The target is the RNase III domain of ribonuclease 3 1 from Nostoc sp.

Target sequence: MYKLLMFRDDKLLRRALTHRSYVNENPEEGEHNERLEFLGDAILNFLSGEYLYRSHPDRGEDELTRRRSALVDEKQLAKFAIEVGLDFKMRLGKGAIRDGGYQNPNLLSSTFEAVIGAYYLDNN

Starting antibody Fv, numbered sequentially along each chain: VH: EVQLVQSGAEVKKPGSSVKVSCKASGGFPDNARISWVRQAPGQGLEWMGVILPISGTTNYAQKFQGRVTITADESTSTAYMELSSLRSEDTAVYYCARDLDQTGALGSWGQGTLVTVSS VL: NFMLTQPHSVSESPGKTVTISCTRSSGSSGLYHVQWYQQRPGSAPTTVIYEVSKRPSGVPDRFSGSIDSSSNSASLTISGLKTEDEADYYCQSVERGSFYAVFGGGTKLTVL

Backbone model:
């Protein structure tokens, strides 16, 4: 079981899973996940940068930047999202579902970042 | 609470086709997934496939690929499962089931439709 | 593409506790989205556990679920066993990245 999905505040996790397309069709839902995605992006860049800095003390900034970019690229984050099961749990509107949203790497990676942002807030 | 009501029992000859319907009395939620599961006499549950009614996207178990077609009519909130080239081994109760709130669980089950394939 | 293996049958006396196992085939990552269904003769299955350990409304708390990642297995535990619990029990999980469901072979629970 992935610790990343174990929240004290279930409403925060629910928000992290909620795409704008869902909120557009369900106005009572409240806030979508884009602010959480913004936060999660910053957190992932920090953590990956810290990891690379400590793990490769003999590597130059250019190489560390290239490696960080690879760690947090869309395809990699989409793979993490699928491993955690976000492809089941994403809350998408009808249009997004019709467009294959459950398998869309952009939506998967964005949702993963939002879950990271939400997880950070739930633990601080 | 959504109720799933299936069409009645059918008796079919080998080589023919059967089409079983499954109507959702409260309609399909936007994110609904409808699965078809069969159970031969004295046997376990066997997953056949799934449809997302809103998109028409399907996924079929390998065993049934090429013989099964799952469709949905969103306007009537009805899913259909058609199985072709019937054999005696296809005698089973066929269930439709709707997912439980995006959990991967099959939360609501139809009453089942007995399909008997005999000469 | 994985298989779920369950014991063929289990039996236990009323009031006791029984555990039914569900093991995913080797070479796969751990179980995820494990569900448990109860089926009485002549009836459609009903969900007793979803997402490893959650109970739907109306399911008694004597039904519980767990997972052991190290052995790639899940368990359904029924405490305070009642004669009405005599049924077939199926585990089910999904393949990651799809809506493809896999059922275990089923376990007949006899309450003696």
């Amino acid at each position: 079981m992935y610790k990343l999905l174990m929240f004290r505040d279930d409403k925060l996790l629910r928000r992290a899973l909620t795409h704008r397309s869902y909120v557009n069709e369900n106005p009572e839902e409240g806030e979508h996940n884009e602010r959480l995605e913004f936060l999660g992006d910053a957190i992932l860049n920090f953590l990956s940068g810290e990891y690379l800095y400590r793990s490769h003390p003999d590597r130059g900034e250019d190489e560390l930047t290239r490696r960080r970019s690879a760690l947090v690229d869309e395809k990699q984050l989409a793979k993490f999202a699928i491993e955690v099961g976000l492809d089941f749990k994403m809350r998408l509107g009808k249009g997004a579902i019709r467009d294959g949203g459950y398998q869309n790497p952009n939506l998967l990676s964005s949702t993963f970042e939002a879950v990271i942002g939400a997880y950070y807030l739930d633990n601080n | 609470e959504v109720q799933l009501v299936q069409s009645g029992a059918e008796v079919k000859k080998p080589g023919s086709s059967v089409k079983v319907s499954c109507k959702a009395s409260g309609g399909f939620p936007d994110n609904a997934r409808i699965s078809w599961v069969r159970q031969a006499p004295g046997q376990g549950l066997e997953w056949m496939g799934v449809i997302l009614p809103i998109s028409g996207t399907t996924n079929y178990a390998q065993k049934f690929q090429g013989r099964v077609t799952i469709t949905a009519d969103e306007s009537t909130s009805t899913a259909y499962m058609e199985l072709s080239s019937l054999r005696s081994e296809d005698t089973a109760v066929y269930y439709c089931a709707r997912d439980l709130d995006q959990t991967g669980a099959l939360g609501s089950w139809g009453q089942g439709t007995l399909v008997t394939v005999s000469s | 593409n994985f298989m779920l293996t369950q014991p063929h049958s289990v039996s236990e006396s009323p009031g006791k506790t029984v555990t039914i196992s569900c093991t995913r085939s080797s070479g796969s990552s751990g179980l995820y989205h494990v569900q448990w269904y109860q089926q009485r003769p002549g009836s459609a299955p009903t969900t007793v556990i979803y997402e490893v350990s959650k109970r739907p409304s109306g399911v008694p708390d004597r039904f519980s679920g767990s997972i052991d990642s190290s052995s790639n297995s899940a368990s359904l535990t029924i405490s305070g066993l009642k004669t009405e619990d005599e049924a077939d029990y199926y585990c089910q999980s999904v393949e990651r990245g799809s809506f493809y469901a896999v059922f275990g072979g089923g376990t007949k629970l006899t309450v003696l």

All structures and binding outcomes here are predicted, not measured.

When you put heavy-chain N31V into CDR-H1, predicted affinity for the target falls. A small polar side chain becomes branched and hydrophobic, but neither version can be placed reliably on the target, so contacts do not explain the loss. The starting design remains the parent, the best design so far and the base for the next change.

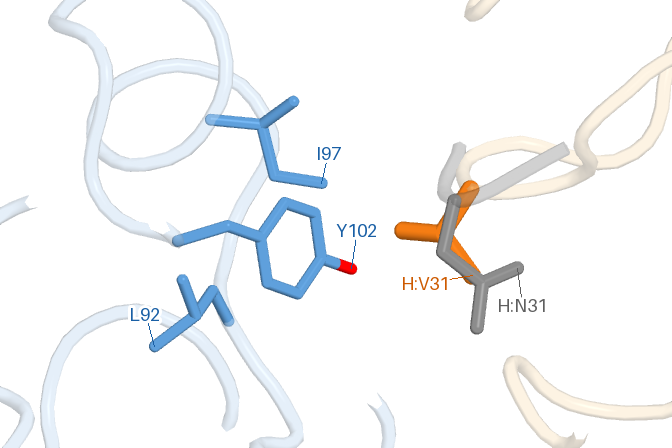
Heavy-chain N31V near target L92, I97 and Y102, with the old side chain in gray, the new one in orange and target residues in blue. Throughout, dashed lines are the polar contacts of just the one model drawn; the discussion ignores those that don't recur across predictions.

Assuming the binder acquires heavy-chain I54E in CDR-H2, the complex is expected to be about as stable as before. The glutamate lies against target K94 without forming a salt bridge, and the parent's placement is too uncertain for a comparison of contacts. I54 stays.

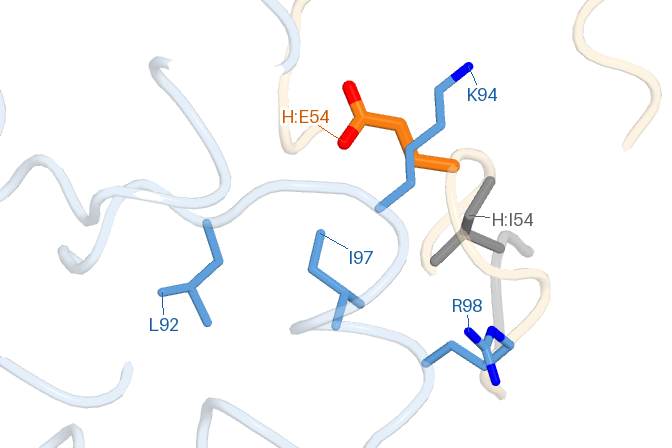
Heavy-chain I54E with target L92, K94, I97 and R98.

The predicted outcome of heavy-chain R33Y and I54V together is a loss of binding. CDR-H1 trades a positive charge for an aromatic ring, and the CDR-H2 side chain gets smaller. With no dependable binding position before or after, the loss cannot be traced to a contact or to either change. Both are dropped.

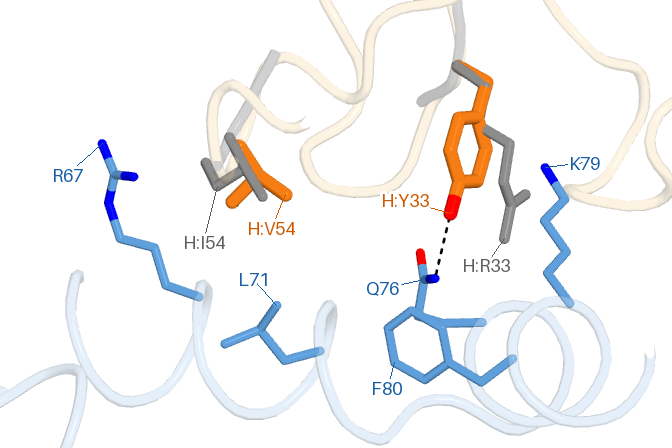
Heavy-chain R33Y and I54V with target R67, L71, Q76, K79 and F80, the parent overlaid on the new pose.

Putting heavy-chain R33M and light-chain R96N into the binder lowers predicted affinity. CDR-H1 and CDR-L3 each lose a positive charge, and the placement remains too uncertain to suggest a cause. The parent is unchanged.

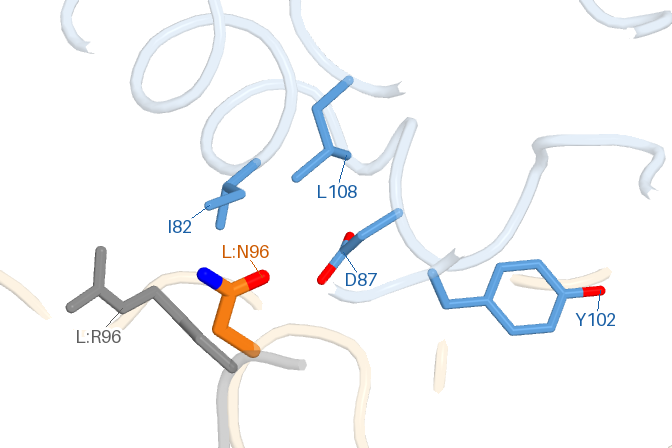
Light-chain R96N with target I82, D87, Y102 and L108, the parent overlaid on the new pose.

If the binder acquires light-chain R96P alone, the modelled complex is more stable. The Fv now takes a well-defined position, with the proline resting against target I82. Proline offers a compact nonpolar surface and restricts the backbone, so it may both suit the isoleucine and hold CDR-L3 in a useful shape. This design becomes the parent.

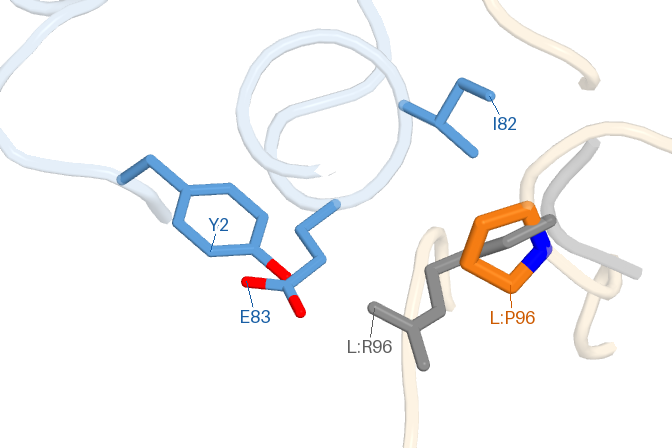
Light-chain R96P with target Y2, I82 and E83.

The computed outcome of heavy-chain G104Y with light-chain P96G is weaker engagement. In the parent, G104 in CDR-H3 only grazes target F88 and P96 meets target I82, whereas the new design has no reliable placement. Tyrosine may crowd the interface, or glycine may loosen CDR-L3 and give up its packing, but the two effects are not separated. Neither change is kept.

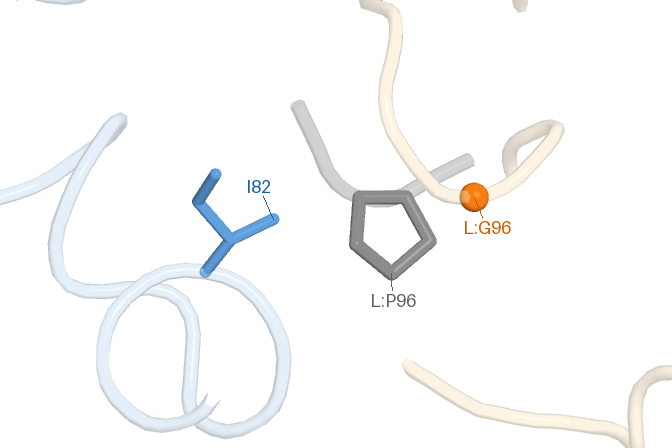
Light-chain P96G beside target I82, the variant overlaid on the parent's pose.

When you put heavy-chain D30I and S55G into the binder, predicted affinity rises. In CDR-H1, D30 makes a salt bridge with target K94 but also sits near the negative charge of target E25. Isoleucine gives up both the attraction and the repulsion, and packs against target Y22, G93 and K94. In CDR-H2, S55 contacts target I97 and R98, while glycine only brushes R98. Light-chain K54 also ends up farther from the like charge of target K89. This comparison cannot divide the credit, and both changes carry forward.

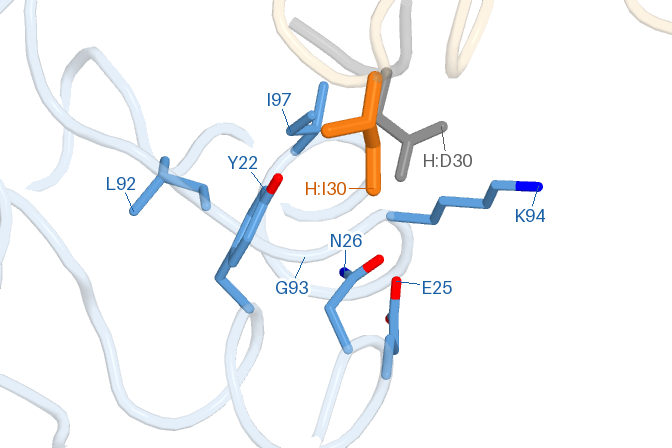
Heavy-chain D30I with target Y22, E25, G93 and K94.

Assuming the binder takes the reversal heavy-chain G55S, the complex is predicted to be less stable. Serine regains the contacts with target I97 and R98, so touching more of the target is not always a benefit. Glycine may allow a backbone turn or a close approach that serine hinders. This isolates G55 as useful, and the parent keeps it.

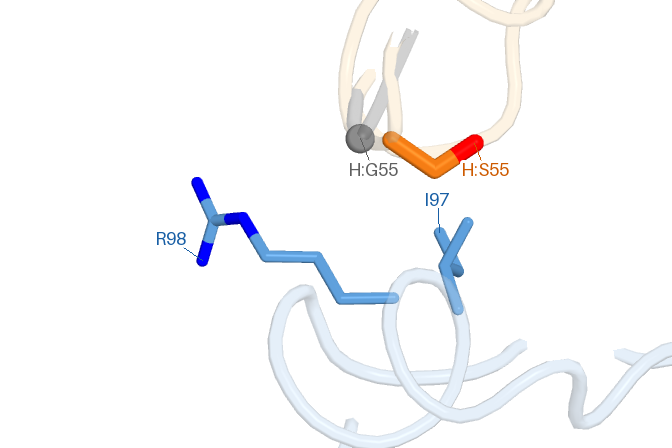
Heavy-chain G55S with target I97 and R98.

The outcome of light-chain E51T in CDR-L2 is a loss in predicted binding. Glutamate forms a salt bridge with target K89, while the shorter, neutral threonine touches target M1 instead. Elsewhere, heavy-chain E74 loses its salt bridge to target K94 and heavy-chain Q102 loses a hydrogen bond to the K89 backbone. New packing between heavy-chain R33 and target F88 apparently cannot make up for these polar losses. E51 stays.

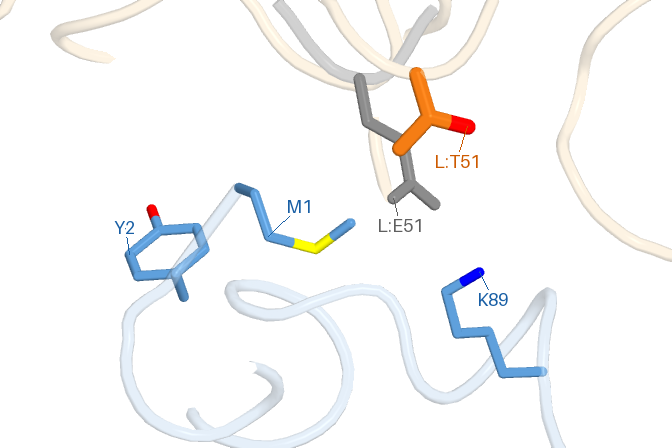
Light-chain E51T with target M1, Y2 and K89.

With light-chain F99W in CDR-L3, modelled affinity rises. Tryptophan keeps phenylalanine's packing against target F88 and Y102 and adds a hydrogen bond to target D87. Its ring NH probably suits this spot, where an acid borders an aromatic patch. Heavy-chain R33 also gains contact with F88, although heavy-chain E74 loses its salt bridge to target K94. This design is the new parent.

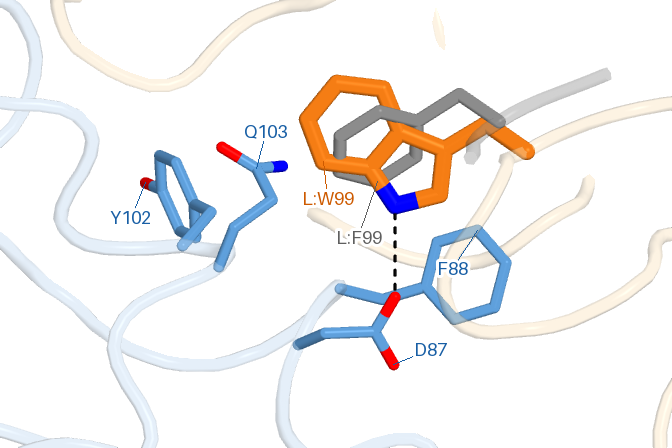
Light-chain F99W with target D87, F88, Y102 and Q103.

If the binder acquires heavy-chain I30D and Q102R, the complex is expected to be more stable. Position 30 trades packing against target G93, K94 and I97 for its earlier contact and salt bridge with K94, again near target E25. In CDR-H3, Q102 hydrogen-bonds to the backbone of target F88, K89 and M90. Arginine keeps a bond to the M90 backbone, bonds to K89 through its own backbone, and lies along target K89 and R91.

That fit may outweigh the like charges now close together, R102 with target R91 and light-chain K54 with target K89. Light-chain W99 also reaches target Q103, while heavy-chain N31 loses a hydrogen bond to target Y102. Neither change is tested alone, and both pass into the parent.

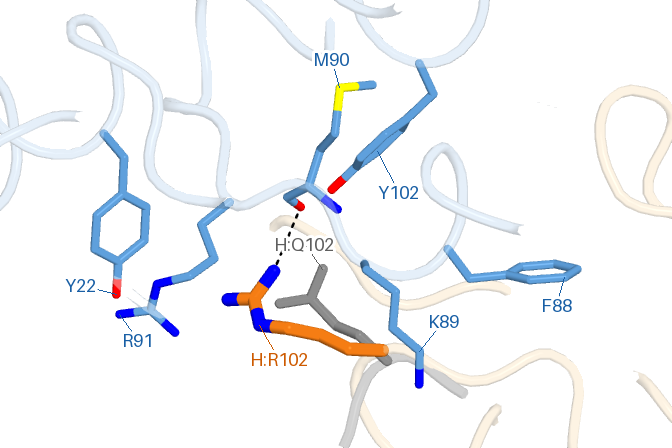
Heavy-chain Q102R with target F88, K89, M90 and R91.

The predicted outcome of heavy-chain R102G with light-chain H33F is essentially unchanged engagement. Glycine keeps the backbone hydrogen bond to target K89 but loses arginine's other contacts, including the repulsion from target R91. In CDR-L1, histidine's hydrogen bond to the target E83 backbone gives way to phenylalanine packing against target Y2, V84, G85 and F88. Gains and losses may cancel, or both changes may matter little. The parent stays.

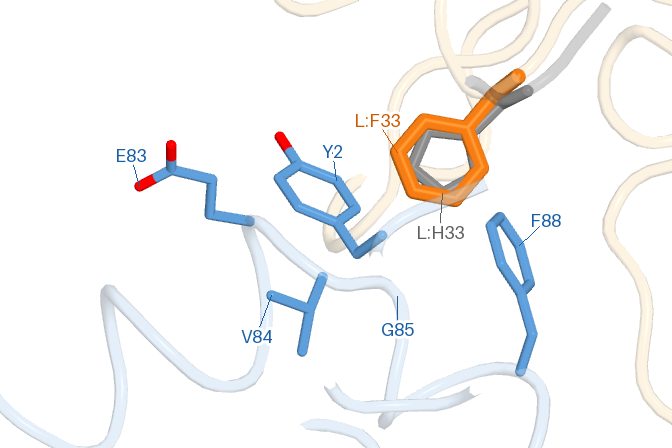
Light-chain H33F with target Y2, E83, V84, G85 and F88.

When you put heavy-chain R33Y and T103N into the binder, predicted affinity falls sharply. In the parent, R33 rests on target F88, and T103 in CDR-H3 lightly touches target F88 and K89. With both replaced, the Fv no longer settles into a reliable position. The ring at position 33 may fit poorly, but T103N could also contribute. Both are discarded.

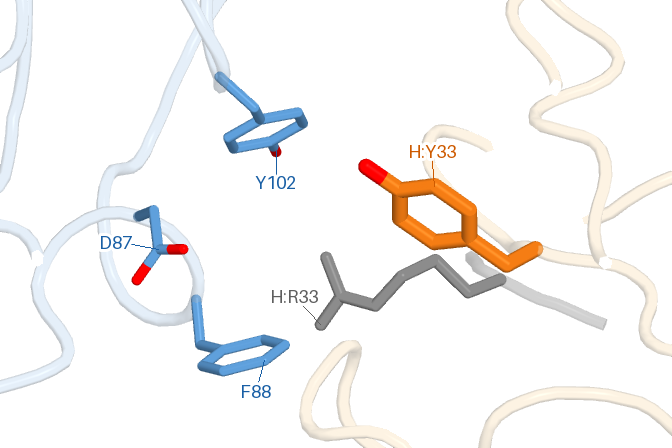
Heavy-chain R33Y with target D87, F88 and Y102.

Assuming the binder acquires only heavy-chain R33W, the modelled complex is far less stable. Tryptophan loses arginine's packing against target F88 and makes only glancing contact with target Y102. Heavy-chain R102 loses its hydrogen bonds to target K89 and M90, and light-chain H33 loses its bond to target E83. This spread suggests that a bulky, rigid ring shifts the Fv where a flexible arginine fits. R33 stays.

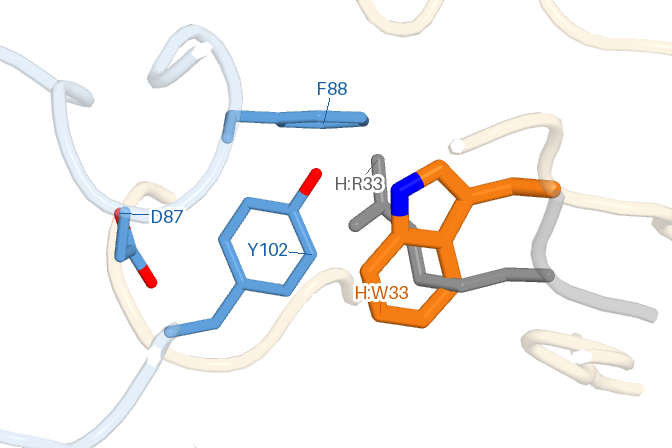
Heavy-chain R33W with target D87, F88 and Y102.

The best design overall carries heavy-chain S55G and Q102R with light-chain R96P and F99W, and heavy-chain position 30 is back to aspartate. It is predicted to bind far better than the start, with a confidently modelled interface.

Final sequence: VH: EVQLVQSGAEVKKPGSSVKVSCKASGGFPDNARISWVRQAPGQGLEWMGVILPIGGTTNYAQKFQGRVTITADESTSTAYMELSSLRSEDTAVYYCARDLDRTGALGSWGQGTLVTVSS VL: NFMLTQPHSVSESPGKTVTISCTRSSGSSGLYHVQWYQQRPGSAPTTVIYEVSKRPSGVPDRFSGSIDSSSNSASLTISGLKTEDEADYYCQSVEPGSWYAVFGGGTKLTVL

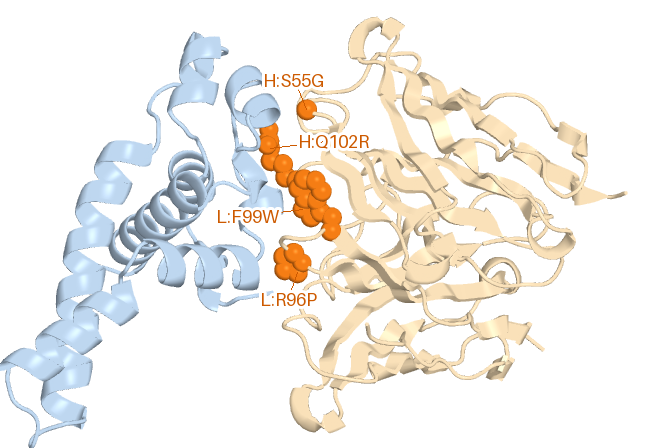
The whole final complex, with the target in pale blue, the binder in pale orange and side chains that differ from the start as orange spheres.

The predictions favor a binder that covers target I82, F88 and Y102 with CDR-L3, using a compact proline at light-chain 96 and, at light-chain 99, a tryptophan that also bonds to target D87. They favor an acid at light-chain 51 to pair with target K89, arginine at heavy-chain 33 against F88, and glycine at heavy-chain 55 beside target R98. Arginine at heavy-chain 102 along target K89 to R91 and aspartate at heavy-chain 30 by target K94 are supported only as a pair.

The predictions argue most strongly against a bulky aromatic at heavy-chain 33. They also disfavor removing the charge at light-chain 51 or restoring serine at heavy-chain 55 and, in the starting design, valine at heavy-chain 31.